# Mutating a minibinder against a DUF411 domain-containing protein

The starting design was a 93-residue minibinder that lay against a DUF411 domain-containing protein, mainly through binder helices 2 and 3. Every structure and binding outcome here was computed, not measured.

Target: MRRFAPLAVLAATLLHGSLVQAAEPLAIDVHRDANCGCCKDWIKHLEANGFKVTDHVEADMSAVKSRLGVPYSMGSCHTGVIDGKFVEGHVPAADILKLRERADLVGAAVPGMPVGSPGMEMGDRQDAYQVVGLTRSGQASVLAEYPGR

Starting binder: QKSKLSKEELRELLLEIMRKQFPNMTDEELIEKLVDRLILARDNGNEKYAGAVIFYASYINPDYDSAQANKLGKIIYKLMKTGDVDALRELAR

Predicted structure:
Amino acid sequence: MRRFAPLAVLAATLLHGSLVQAAEPLAIDVHRDANCGCCKDWIKHLEANGFKVTDHVEADMSAVKSRLGVPYSMGSCHTGVIDGKFVEGHVPAADILKLRERADLVGAAVPGMPVGSPGMEMGDRQDAYQVVGLTRSGQASVLAEYPGR
Amino acid sequence: QKSKLSKEELRELLLEIMRKQFPNMTDEELIEKLVDRLILARDNGNEKYAGAVIFYASYINPDYDSAQANKLGKIIYKLMKTGDVDALRELAR
Repeated sequence: MRRFAPLAVLAATLLHGSLVQAAEPLAIDVHRDANCGCCKDWIKHLEANGFKVTDHVEADMSAVKSRLGVPYSMGSCHTGVIDGKFVEGHVPAADILKLRERADLVGAAVPGMPVGSPGMEMGDRQDAYQVVGLTRSGQASVLAEYPGR
Repeated sequence: QKSKLSKEELRELLLEIMRKQFPNMTDEELIEKLVDRLILARDNGNEKYAGAVIFYASYINPDYDSAQANKLGKIIYKLMKTGDVDALRELAR
């Protein structure tokens, strides 16, 4: 009779542990200059792809980038933050998902505001561009490639 | 009163404007790309994109005010759209 009480407690503990594994929302913080018009279009792209965006208008974007370890060579007009990783520039939502699964990457960037990247659409035109990941050792890694057209 | 520039003449004038407005921007390949994007913005009727192009240039030239940079891009767009060559030349001065 006393052995049934320990089993019931163990069963409740296991059910509680399963609830801890529930998926979290795709929350991303976006830091931007007040005068960045295309940043809002990138935010709309993220929201359309299931992200919950918190929009932070910053007086000093260089301080934000320095704090997040964004290399100068990767810098853009806005900086996203997800799971402690930087998302620099007009990174496609699908590639943010890839970044989240890469424990070796500390951030990803789309340098140079390519035509046709999310929020930079110009009709059907697309520059060839890469999504570039940054490793903890500071090495660049190609996360995705988009062809020109 | 208003004149037409060839695409080549407009491109050269826009290069002069960029060099005047961003004297510390020394990457000539980048300057040329930004000018081509300004022309692309005019050709596609996209004033916001012209503002974004020049706003991006202000990130790589920290002495330039970001609000003024976005406004400058929209001014350049409007002057290209209306064919106001004299006003464009004033920006290069």

Residues belong to the binder unless marked as the target's. On helix 2, R37 formed a salt bridge with target D127, and L40 rested on target V115, M122 and R125. Helix 3 ran from K48, paired with target D41, past target C36 and C38 to Y59, beside target G75. S66 added hydrogen bonds from helix 4. Each trial mutated the best design so far, the template.

## Y to Q at position 56, S to Y at position 66

Y56 lay against target G112 and M113, while S66 hydrogen-bonded to target D33 and N35. Replacing both ranked lower. No reliable pose emerged to show which mattered.

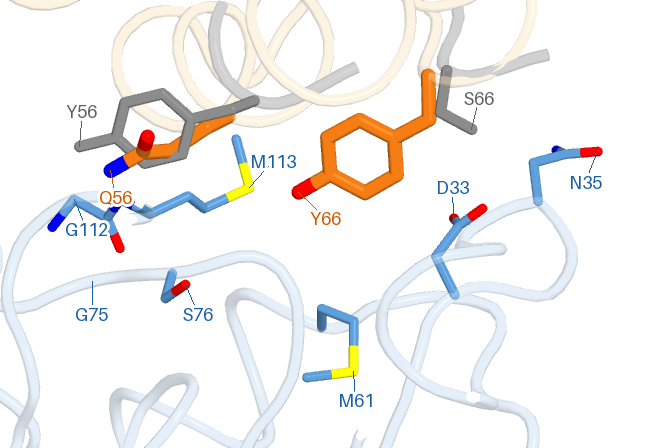
Mutations to Q56 and Y66 near target D33, N35 and M113, with old side chains gray, new ones orange and target residues blue. Dashes in these pictures mark polar contacts in a single prediction; some don't hold up in repeat predictions, and the text doesn't count them.

## Y to M at position 49, P to G at position 62

Y49 contacted target M120 and M122; loop residue P62 had no stable partner. The pair was predicted to be advantageous and became the template. M49 additionally reached target C38, and Y59 engaged target Y72. Flexible methionine may have fitted this sulfur-rich patch better, or glycine may have relaxed the loop.

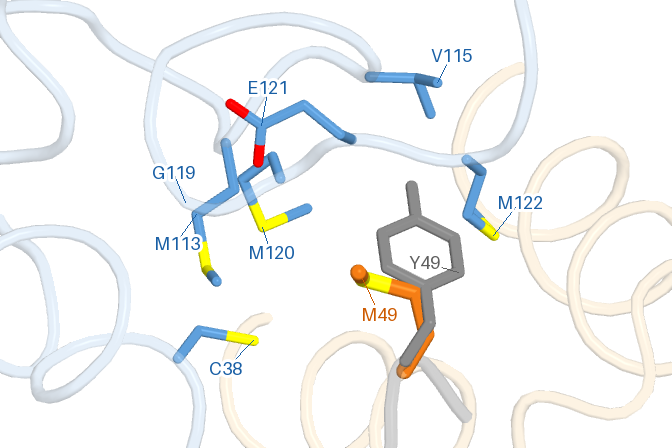
Y to M at position 49, with target C38, M120 and M122.

## A to N at position 52, N to K at position 70

A52 grazed target C38 and M113, and N70 grazed target N35. A large predicted loss followed, without a dependable structure to explain it.

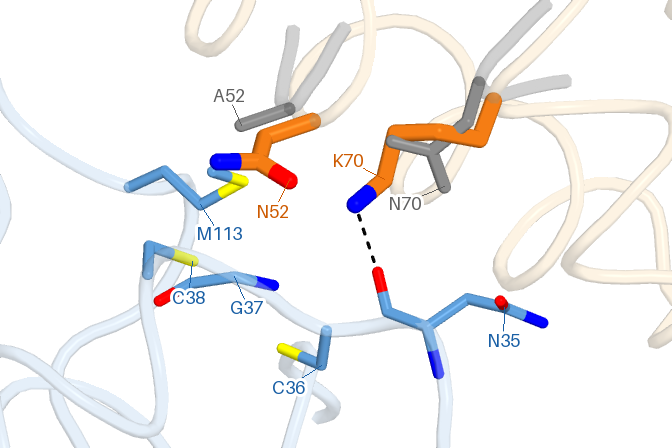
Mutations to N52 and K70, with target N35, C38 and M113.

## F to E at position 55, Y to Q at position 56

F55 covered target D33, C36 and C77, while Y56 hydrogen-bonded to the backbone of target G112. Predicted binding was weaker. E55 sat near target D33, probably repelling it, and Q56 turned toward target G75 and S76. Either change could have contributed.

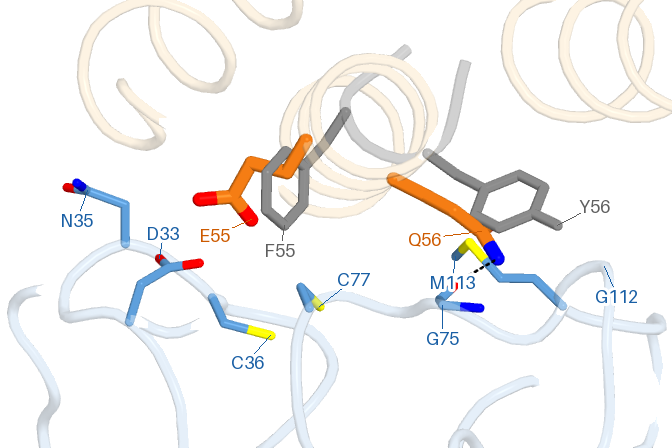
Mutations to E55 and Q56, with target D33, G75 and G112.

## A to L at position 52

A52, midway along helix 3, only brushed target C38 and M113. Leucine ranked far lower and could not be placed reliably. Its branched side chain may have fitted poorly so close to the target.

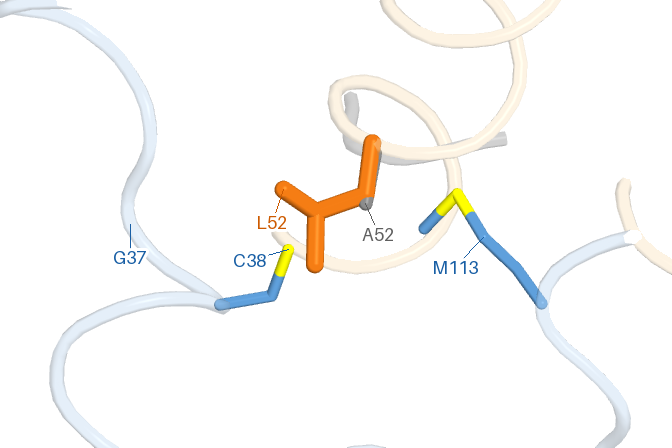
A to L at position 52, with target G37, C38 and M113.

## A to W at position 52

The same lightly engaged alanine became tryptophan, which was predicted to be damaging. W52 contacted target G37, C38 and M120, but K48 lost its salt bridge to target D41, perhaps displaced by the ring. Since leucine fared worse, size alone was no explanation.

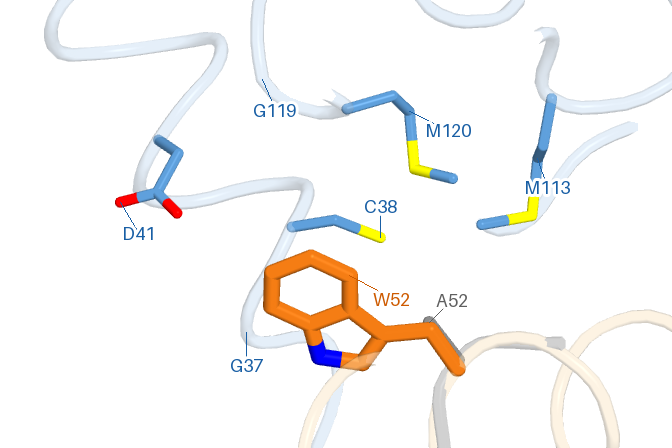
A to W at position 52, with target C38, D41 and M120.

## R to Y at position 37

Besides pairing with target D127, R37 hydrogen-bonded to the backbone of target G112 and M113. Tyrosine brought a predicted gain and was carried forward. It lay against target P114 and V115 and hydrogen-bonded to target D127 and the V115 backbone. A ring bearing a hydroxyl seemingly suited this partly nonpolar, partly polar loop.

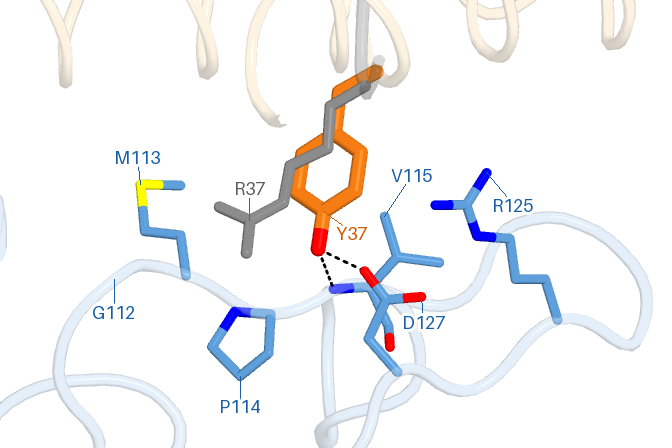
R to Y at position 37, with target P114, V115 and D127.

## Y to D at position 64, Y to W at position 77

Neither Y64, in a loop, nor Y77, on helix 4, touched the target consistently. Predicted binding was much weaker. D64 skimmed target S62, and Y59 lost its hold on target Y72, suggesting an indirect effect through the binder's shape.

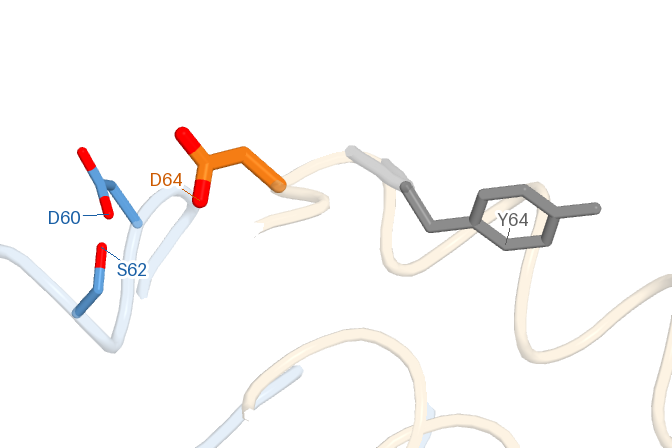
Y to D at position 64 near target D60 and S62, with the old binder overlaid on the new pose.

## K to E at position 4, M to Y at position 49

K4 made no lasting contact, whereas M49 met target C38, M120 and M122. This design ranked far lower. Y49 exchanged target C38 for V115, and Y59 lost a hydrogen bond to target Y72. The ring may have shifted helix 3, though E4 could also have mattered.

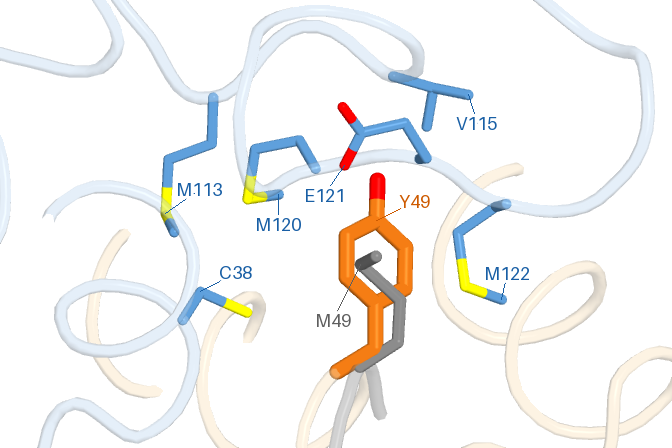
M to Y at position 49, with target C38, V115 and M120.

## L to Q at position 40, N to R at position 46

L40 and loop residue N46 both leaned on target M122. The mutations were predicted to be highly damaging. R46 gained a salt bridge to target D41 and a hydrogen bond to target E121, but Q40 no longer reached target V115. Lost hydrophobic contact may have outweighed the polar additions.

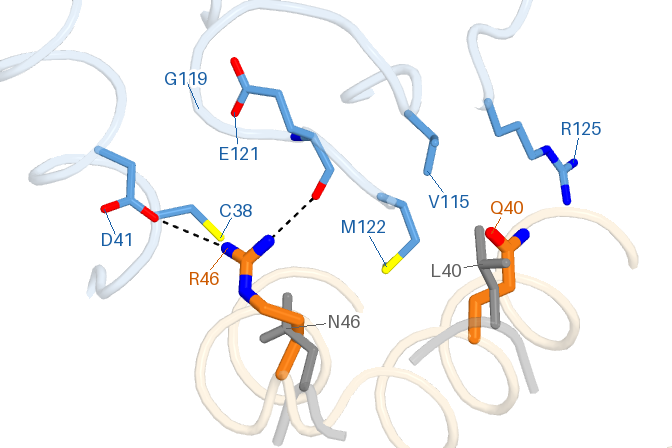
Mutations to Q40 and R46, with target D41, V115 and E121.

## Y to S at position 59

Y59 hydrogen-bonded with target Y72 and rested against target Y72 and G75. Serine caused a large predicted loss and left the pose uncertain. It was perhaps too small or polar for this edge of the interface.

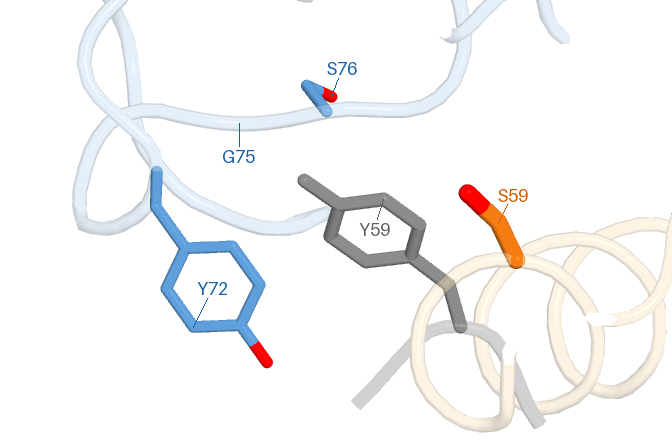
Y to S at position 59, with target Y72, G75 and S76.

## Y to R at position 37, L to F at position 40

Y37 and L40 both contacted target V115 from helix 2. The pair ranked lower. R37 recovered its salt bridge and F40 kept leucine's partners, but Y59 lost its hydrogen bonds to target Y72, possibly reflecting a shifted binder.

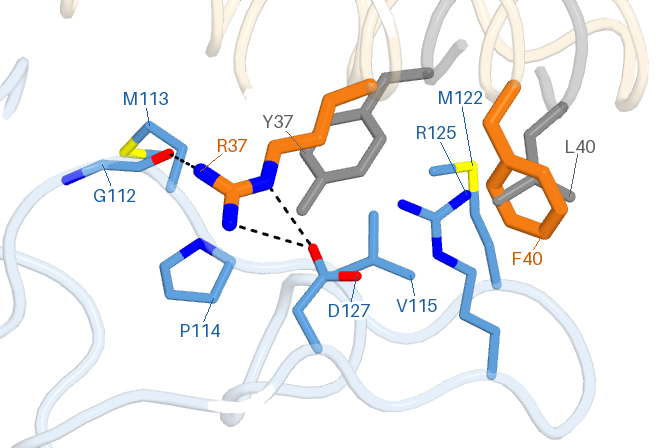
Mutations to R37 and F40, with target V115, R125 and D127.

## L to F at position 40, A to Q at position 67

L40 sat against target V115, M122 and R125, while A67 on helix 4 skimmed target N35. Much weaker binding was predicted. Both replacements kept those partners, but N44 parted from target M122 and M49 from target M120. The bulkier ring may have pushed that target loop away.

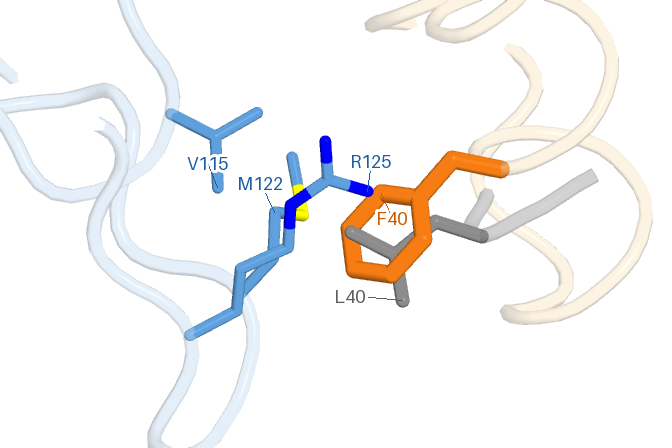
L to F at position 40, with target V115, M122 and R125.

## Y to V at position 37, A to S at position 41

Y37 hydrogen-bonded to target V115 and D127, and A41 brushed target M122. The result was a predicted loss. S41 touched as lightly as alanine, while V37 made only glancing contacts, probably lacking the reach, as well as the hydroxyl, to replace tyrosine.

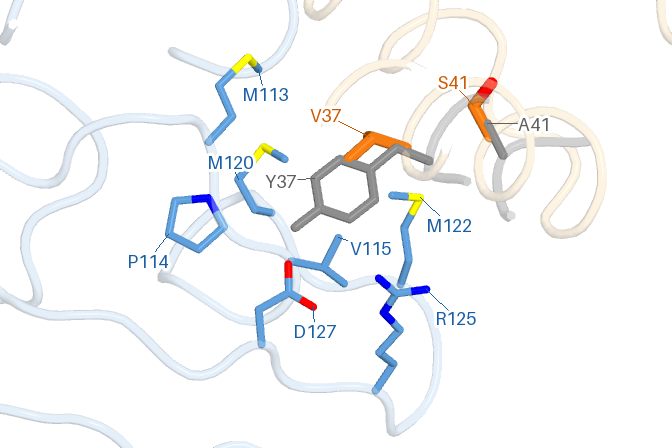
Mutations to V37 and S41, with target V115, M122 and D127.

## A to D at position 52, Y to L at position 59

A52 still grazed target C38 and M113, while Y59 held target Y72. This combination ranked higher and became the template. D52 hydrogen-bonded to the backbone of target G37 and C38, whereas L59 only brushed target S76 and C77. Elsewhere, D36 paired with target R125 and N70 bonded to target N35. The carboxylate plausibly capped exposed amides at the start of a target helix, although neither mutation was tested alone.

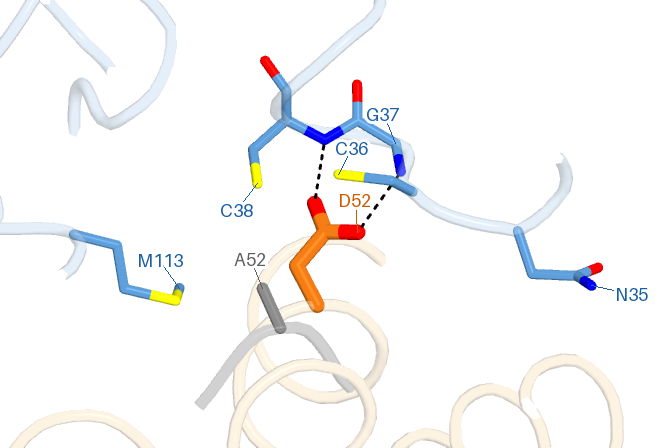
A to D at position 52, with target G37 and C38.

## L to F at position 40, A to K at position 67

L40 remained on target V115, M122 and R125, with A67 just reaching target N35. The predicted loss was large. No trustworthy pose resulted, so crowding by phenylalanine remained conjecture.

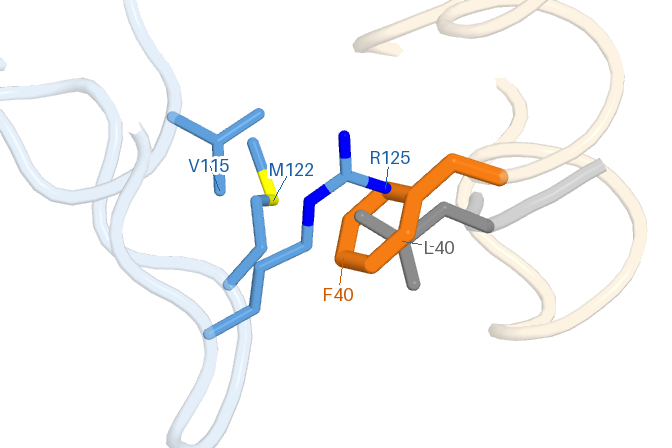
L to F at position 40, beside target V115, M122 and R125.

## M to Y at position 49

M49 lay against target M120 and M122. Tyrosine alone was predicted to be severely damaging and gave no reliable pose. This isolated methionine's value in the template, perhaps because it could bend where a ring could not.

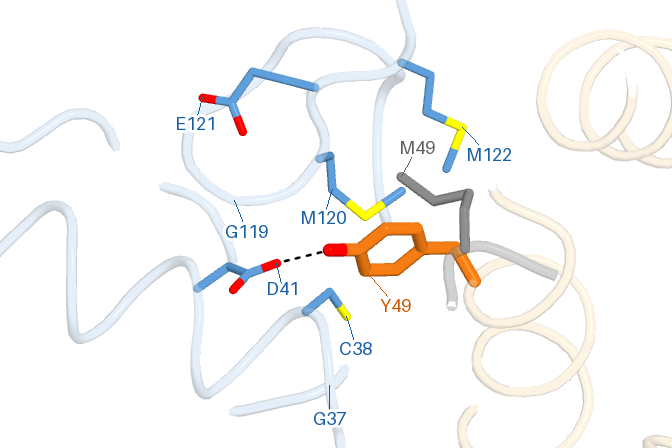
M to Y at position 49, with target M120 and M122.

## L to P at position 40, D to Y at position 52

L40 covered target V115, and D52 bonded to target G37 and C38. The mutant ranked far lower, with no convincing placement. Proline likely distorted helix 2, and tyrosine removed the proposed cap.

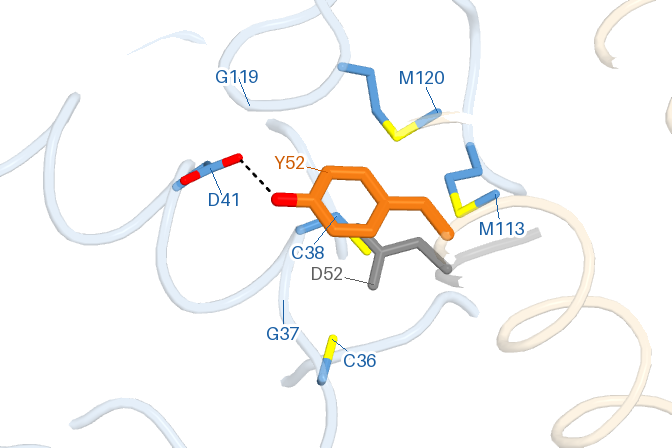
D to Y at position 52, with target G37, C38 and D41.

## The final design and what the predictions favored

The best design carried Y37, M49, D52, L59 and G62. It ranked far higher than the start, with a confidently predicted interface.

Final binder: QKSKLSKEELRELLLEIMRKQFPNMTDEELIEKLVDYLILARDNGNEKMAGDVIFYASLINGDYDSAQANKLGKIIYKLMKTGDVDALRELAR

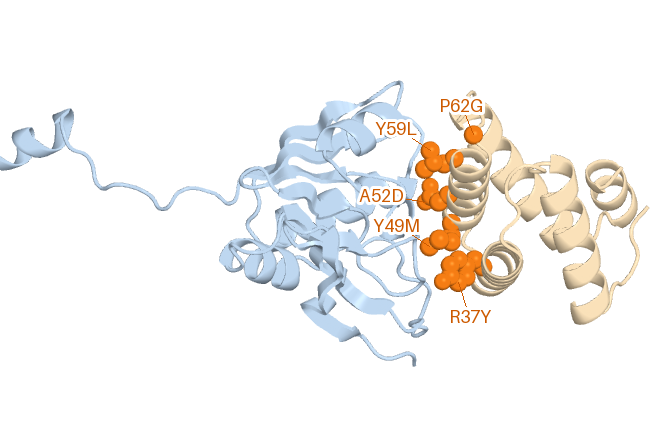
The final complex, with the target pale blue, the binder pale orange and mutated side chains as orange spheres.

Against the target stretch from P114 to D127, the predictions favored a hydrogen-bonding aromatic at binder position 37, leucine at 40 and flexible methionine at 49. At the target helix bearing G37, C38 and D41, they favored aspartate at 52 for the backbone, introduced alongside leucine at 59, and retained K48 for the salt bridge. Aromatic F55 and Y56 and small, polar S66 completed the main contacts.

The predictions disfavored leucine or tryptophan at 52, serine at 59 and tyrosine at 49. Less certainly, since these came in pairs, they discouraged replacing L40, placing an acid at 55 beside target D33, and altering Y64 and Y77 despite their lack of steady contacts.